Client: My target is the YopX protein domain-containing protein from Schleiferilactobacillus perolens: MKHEIKFRAWLPEDKIMRKVDKIHLSGRAIETVDHHWDYMALVELMQYAGMHDKNGTDIYDGDIVRSEPTTPGDSDAMIGVVTFLEGSWIINDPRERIAEPLFNETKSMTVIGNVYENPELMEGARNE

The starting design is an 83-residue minibinder: MIERIRRLAEKAQAGEITEDDKEEIQEILDELRRRLEENPPPSPDEEISEHQLKLVSLMRLLFRIRDGEGPEEAARRVLRILQ

Computed backbone of the complex, before any changes:
């Protein structure tokens, strides 16, 4: 089974999301596809989860997705943050205290944002 | 090197960056990266030095000037760092 490995990085100082081209493990640094260089400690690195949403959009760590049943009338839709936890990818909504597997053939996913560019989508969900 | 960066930032503020200037920016970016790589970052528990933070900040802003991503604003930030 092939597993594509790719990353994106949020650069907090610049408030910009960039695609990662190279990761220097011993140097603890990254390079973006547009030739930025930065220390890993100064960016938020996010891994591709290995899945596309229904529109063909790649799903990454930190993405906010809407998960809807493919069969009408099943469960309600949920919105949550894509997270890698305890060896697996999940969709986590701490506001509703719901976590579901990201990979689920009974569900259809739509990426609606991410926690860095769209924090308002999870506004009030955590630690109130 | 600082005087070269200052002159390029002043040109960027004036909207006068040429293709030759972008090549000079790239040469400066390569040198800044070399300096940072010669002094690899501390382990995750160690703080990055003020000097290293300054160099990384200059690199980020010089990339923006080279690429035309808000170059006048990036140039103002470069000049503040170099004060």

How does it sit on the target?

Consultant: Every structure and binding outcome here is computed, and none is measured. The binder gathers around a strand carrying target W37 and Y39. Binder L36 in helix 2 touches both rings. From helix 3, M59 meets target W37, V56 and Q52 meet target Y39, and F63 lies against target H35 and H36. The connecting loop hydrogen-bonds to target R28 through the backbone of P41 and P42. Binder R33, R60 and E69 form salt bridges with target E31, D38 and R18, respectively.

Client: Call the best design so far the reference, with all mutations on the binder. Does it bind better with V56G+L61K?

Consultant: No, it is predicted to be far worse. Binder V56 rests on target Y39, while L61 has no lasting contact. Glycine removes that packing and tends to destabilize helices, which may matter, but the variant has no reliable placement and the two effects can't be separated.

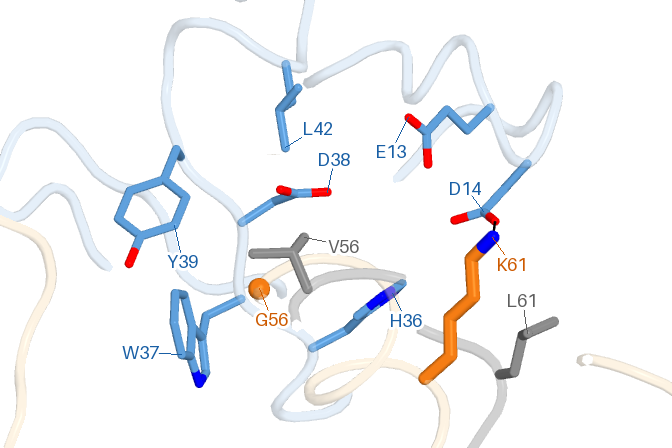
V56G+L61K near target E13, D14, W37 and Y39, with old side chains gray, new ones orange and target residues blue. Only one of the repeated predictions is pictured each time, with dashes for its possible hydrogen bonds; the text follows the consensus of the predictions, so the two can differ.

Client: Were the binder to carry S57L+L61K, how would it fare?

Consultant: Likely worse than the reference. Neither helix 3 position steadily touches the target in the starting design, and the variant's docking is uncertain, so the contacts don't explain this result.

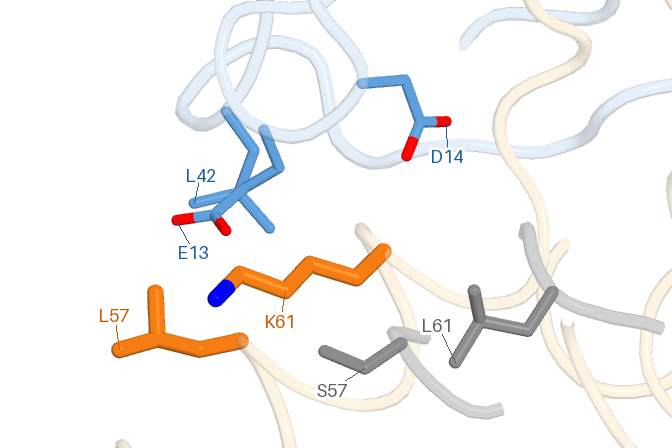
S57L+L61K laid onto the earlier design's pose, near target E13, D14 and L42.

Client: With L36Q+N39H, is binding tightened or loosened?

Consultant: Loosened, by the look of the prediction. Binder L36 lies against target W37 and Y39, while loop residue N39 only grazes the latter. Polar glutamine may suit those rings less well than leucine, though there is no dependable complex to show it.

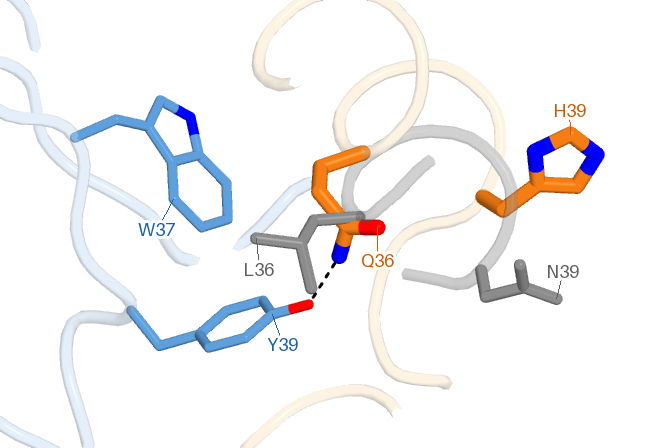
L36Q+N39H beside target W37 and Y39.

Client: Is it a worse binder after S49E+F63Q?

Consultant: No, it is predicted to bind better, and this becomes the reference. Where binder F63 leans on target H35 and H36, Q63 keeps the H36 packing and hydrogen-bonds to both that histidine and the target W37 backbone. Binder E37 also gains a hydrogen bond to target W37. Loop position 49 makes no steady contact either way. An amide satisfying polar groups on the strand is a plausible reason, although neither mutation is tested alone.

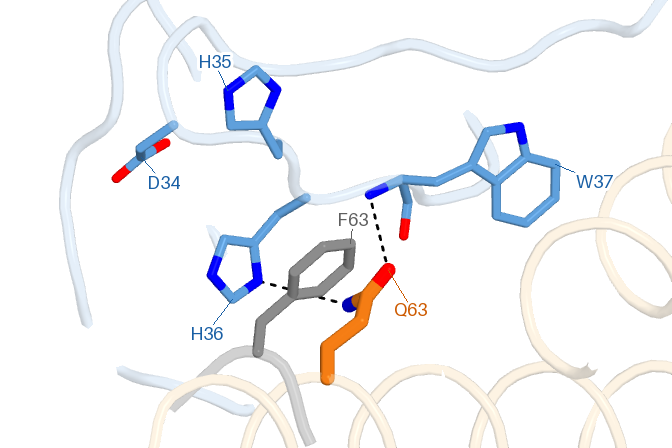
F63Q beside target H35, H36 and W37.

Client: Does it bind better with P41W+Q63I?

Consultant: No, far worse in the prediction, with no clear binding arrangement. Binder P41 touches target Y39, and its backbone bonds to target R28; a bulky tryptophan could reshape that loop. Isoleucine, meanwhile, cannot make the side-chain hydrogen bonds of binder Q63. Either change could be responsible.

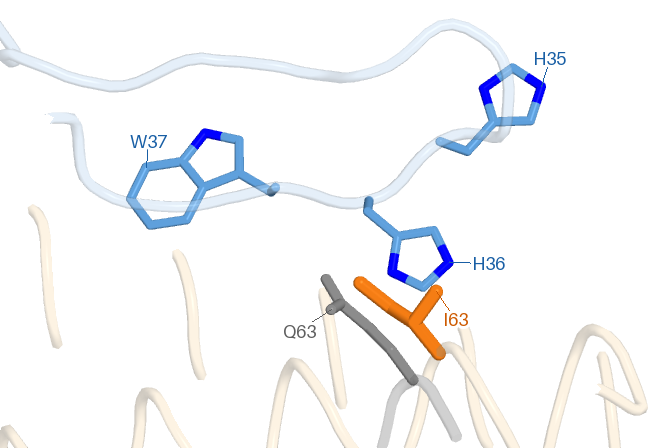
Q63I beside target H35, H36 and W37.

Client: How would it fare carrying M59V?

Consultant: Likely better than the reference, so it is carried forward. Binder M59 presses on target W37, whereas the shorter valine only brushes it. Elsewhere, binder R33 gains a hydrogen bond to target H24, binder E37 meets target A29, and binder R77 pairs with target E13. Less bulk here may let the surrounding surfaces settle together.

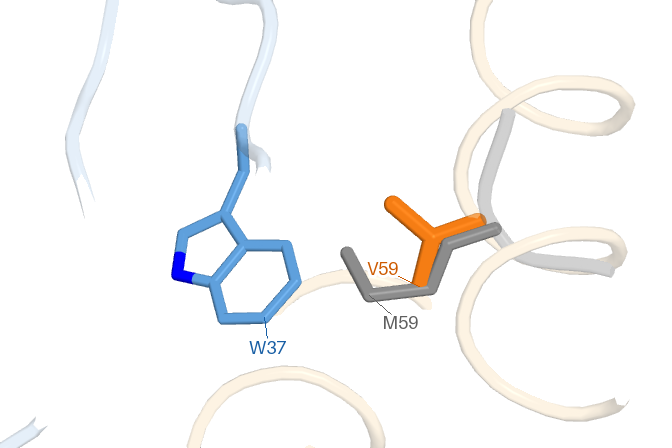
M59V beside target W37.

Client: Does L36F+E47L tighten or loosen binding?

Consultant: It is predicted to loosen it greatly. In the reference, binder L36 fits against target W37 and Y39, with a backbone hydrogen bond to Y39, while loop residue E47 has no regular partner. The larger phenylalanine might fit poorly, but the variant can't be placed with confidence.

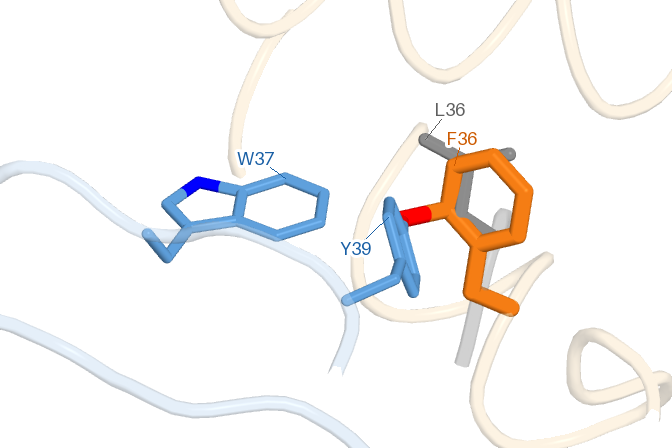
L36F, from L36F+E47L, beside target W37 and Y39.

Client: Is the binder worse after L36F+L58I?

Consultant: Yes, it is expected to bind far worse, again without a settled position. Binder L58 has no consistent target contact to lose. Suspicion falls on the shared L36F, although an effect of isoleucine on helix 3 remains possible.

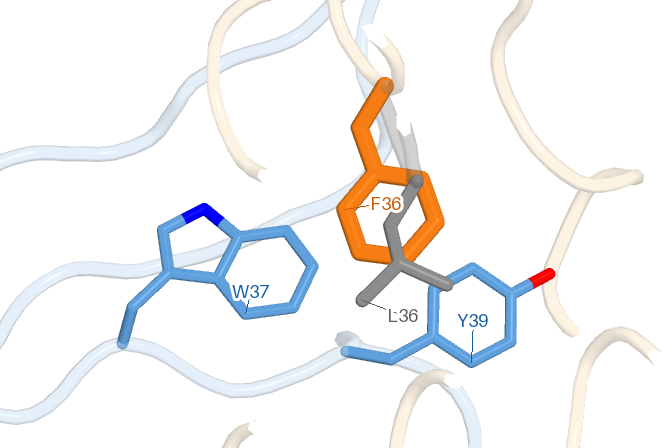
L36F, from L36F+L58I, beside target W37 and Y39.

Client: Does it bind better with L36F+R60Q?

Consultant: No, the prediction is far worse and leaves the docking unresolved. Besides altering the leucine, this replaces binder R60, which touches target E13 and forms a salt bridge with target D38. Neutral glutamine cannot supply that charge pairing, a possible second cost.

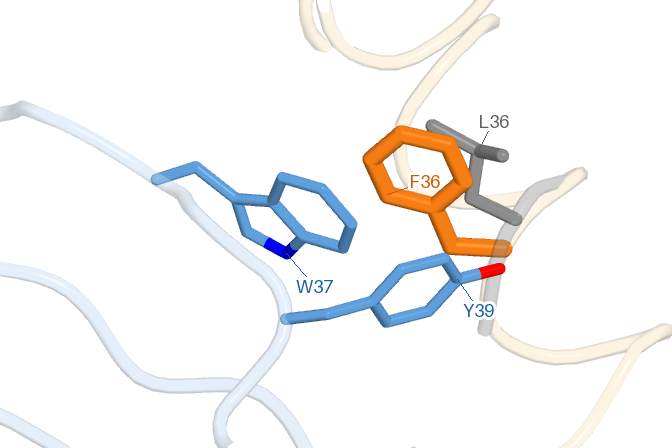
L36F, from L36F+R60Q, laid onto the earlier design's pose beside target W37 and Y39.

Client: How would it fare with L36F alone?

Consultant: Likely far worse than the reference, so this mutation is enough to do the damage. Binder F36 still touches target Y39, but loses the backbone hydrogen bond to it and the packing against target W37. Binder R33 and E37 both let go of target H24. New contacts, including binder P44 with target M40 and A41, apparently don't compensate. The ring may be nudging helix 2 out of place.

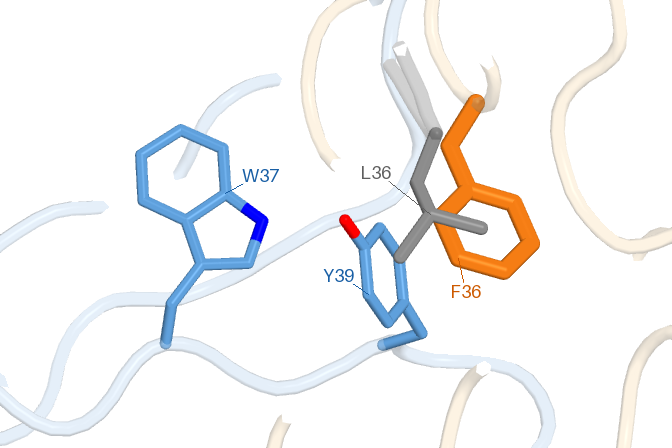
L36F alone beside target W37 and Y39.

Client: With Q52E+R60E, is binding tightened or loosened?

Consultant: Greatly loosened, as modelled, and no trustworthy complex emerges. Binder Q52 hydrogen-bonds to target Y39, and binder R60 sits by target E13 and D38. Reversing the charge beside those acids probably turns attraction into repulsion, though Q52E may contribute too.

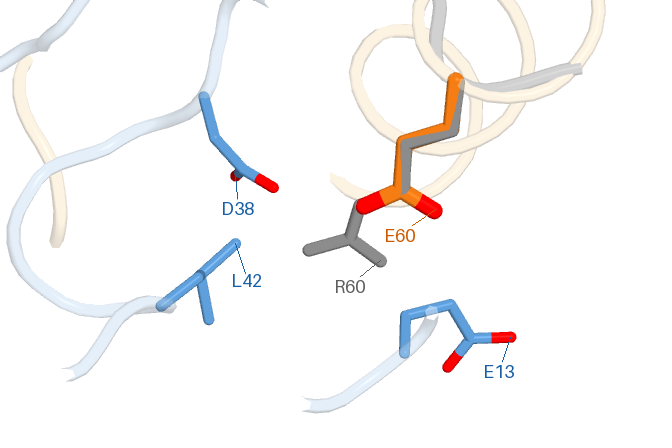
R60E laid onto the earlier design's pose, near target E13, D38 and L42.

Client: Is it a worse binder after Q52L+R60A?

Consultant: Yes, far worse by prediction, with its placement in doubt. No negative charge is added here, but leucine cannot keep the hydrogen bond to target Y39, nor alanine the salt bridge to target D38. Simply removing these polar side chains together seems costly.

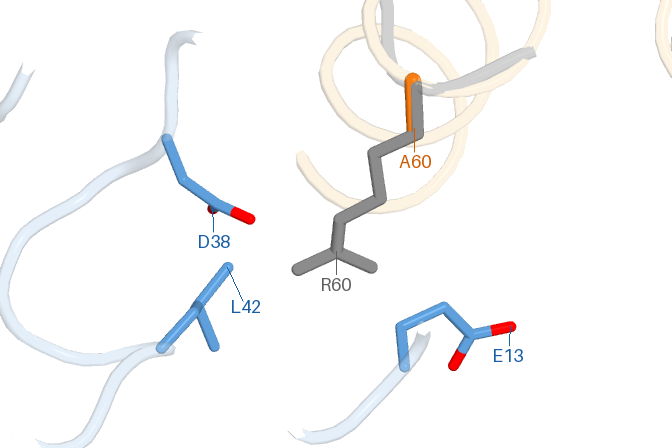
R60A laid onto the earlier design's pose, near target E13, D38 and L42.

Client: Does the current reference bind better with S57L+L61K?

Consultant: Yes, it is predicted to be far better, and this is the new reference. Neither position has a steady contact beforehand. Now binder K61 forms a salt bridge with target D14, and binder L57 skims target E13 and L42. Binder V56 gains target W37, binder P44 meets target A41, and the backbone hydrogen bond to target Y39 passes from binder L36 to P42.

Extra positive charge plausibly suits the target's acidic loop, but the credit belongs to the pair. The same pair fares worse in the starting design, so its value appears to depend on one or more of S49E, F63Q and M59V.

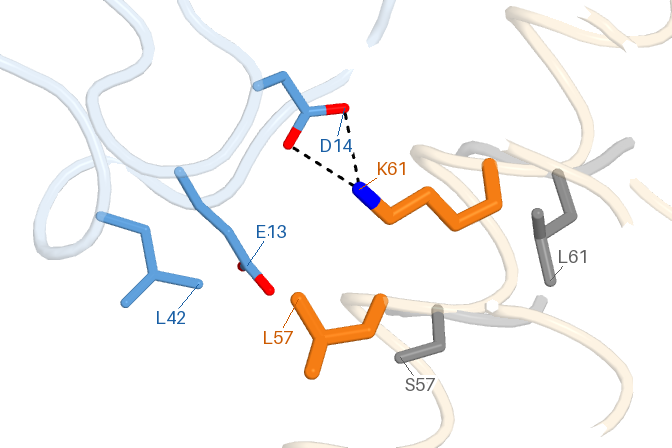
S57L+L61K beside target E13, D14 and L42.

Client: Were it to carry R33N+P42L, how would it fare?

Consultant: Likely far worse than the reference, and it sits differently. Binder R33 pairs with target E31 and lies against target W37; the short, neutral asparagine keeps neither contact. At binder position 42, the backbone bond to target Y39 gives way to a glancing touch on target W37. Lost charge and a more flexible loop could both matter.

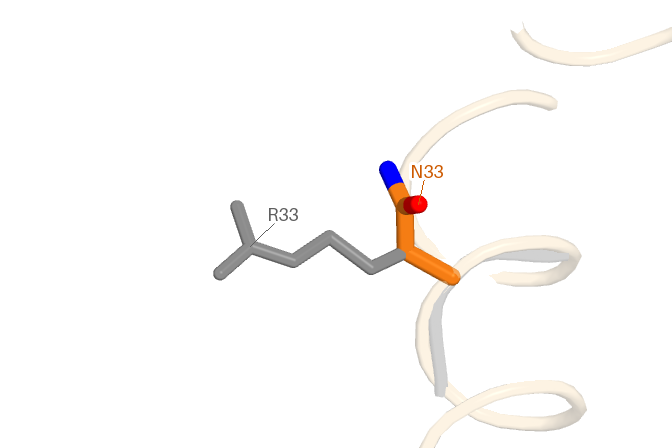
R33N with the old binder laid onto the new pose and no target residue near enough to draw.

Client: Does V56A tighten or loosen binding?

Consultant: It loosens it, going by the prediction. Binder V56 spans target W37 and Y39, whereas alanine reaches only Y39. Binder L36 and Q52 pick up contacts with that tyrosine, but binder P41 and P42 lose their backbone hydrogen bonds to the target. Valine's extra methyl groups seem to fill useful space against the rings.

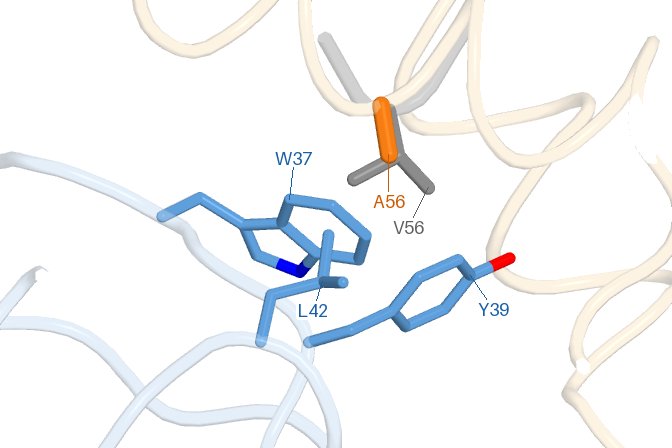
V56A beside target W37, Y39 and L42.

Client: Is the binder worse after R60Y?

Consultant: Yes, computed binding is far worse, with no convincing fit. In this reference, binder R60 rests on target L11 and forms salt bridges with target E13, D14 and D38. Tyrosine is large but uncharged and less flexible, which suggests that bulk cannot stand in for arginine among these acids.

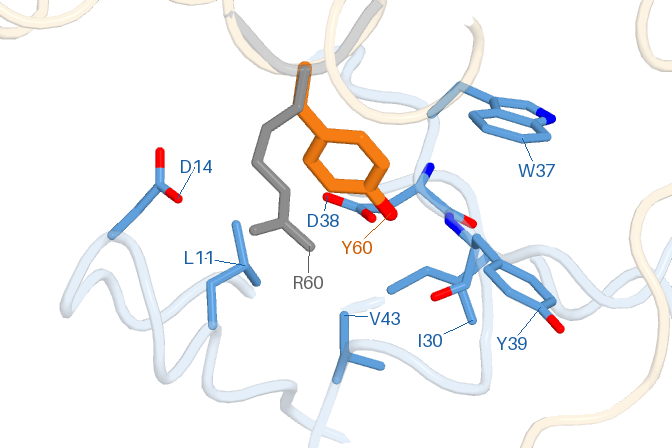
R60Y laid onto the earlier design's pose, near target L11, D14, W37 and D38.

Client: Does it bind better with L36Q alone?

Consultant: No, it is expected to be far worse, and its position becomes uncertain. Binder L36 now nestles against target W37. Glutamine is similar in size but polar, so alongside L36F this suggests that both hydrophobicity and shape count here.

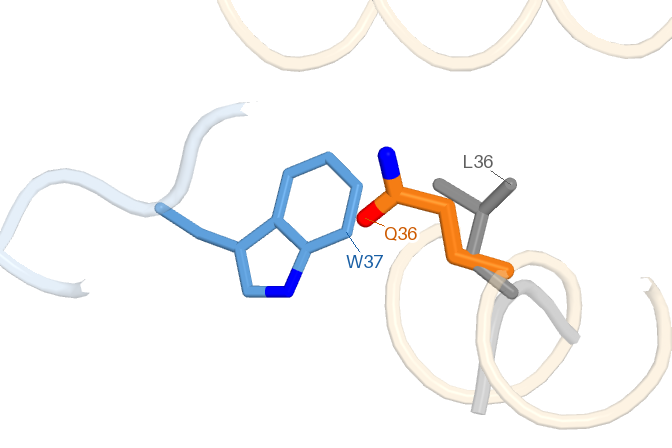
L36Q laid onto the earlier design's pose, beside target W37.

Client: How would it fare with R64A+E69L?

Consultant: Likely far worse than the reference. Binder R64 forms a salt bridge with target D14 and touches target I16, while binder E69 pairs with target R18. Neither replacement holds a contact. Moving a negative charge away from target D34, as E69L does, apparently cannot offset the losses, though each mutation's share is unknown.

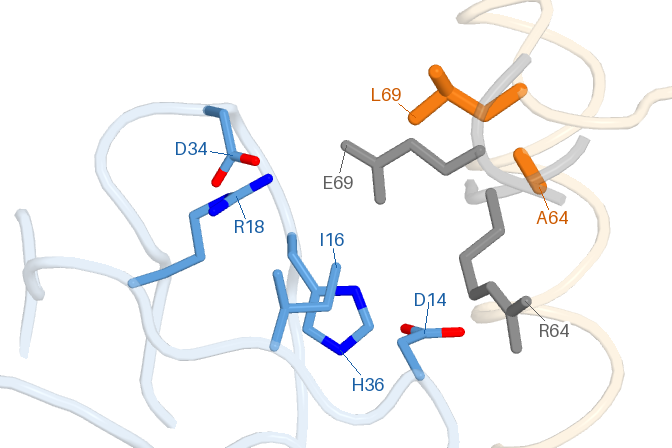
R64A+E69L near target D14, I16, R18 and D34.

Client: Which design comes out best overall?

Consultant: The one carrying S49E+S57L+M59V+L61K+F63Q, which has a confidently modelled interface and is predicted to bind far better than the start: MIERIRRLAEKAQAGEITEDDKEEIQEILDELRRRLEENPPPSPDEEIEEHQLKLVLLVRKLQRIRDGEGPEEAARRVLRILQ

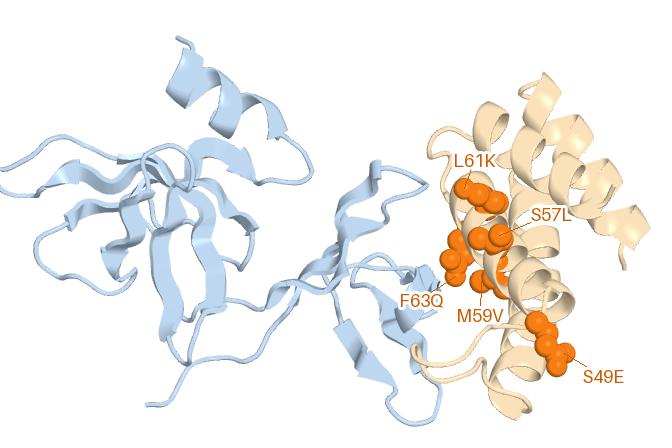
The whole final complex, with the target pale blue, the binder pale orange and side chains that differ from the start as orange spheres.

Client: What does this target want from a binder?

Consultant: The predictions favor well-fitted aliphatic side chains against target W37 and Y39: leucine at binder position 36 and valines at 56 and 59. They favor positive charge facing target E13, D14 and D38, with binder R60 the best supported, joined by K61 and R64. Binder Q63 offers a hydrogen bond to the target's strand backbone, binder R33 and E69 complement target E31 and R18, and binder P41 and P42 present the loop backbone to target R28 and Y39. Support for all but positions 36, 56, 59 and 60 comes from paired mutations and is less certain.

The predictions argue against phenylalanine or glutamine at binder position 36, shrinking 56, removing the positive charge at 60, or stripping the outer salt bridges. They favor S57L+L61K only with the earlier retained mutations in place, so judge each mutation in the design that will carry it.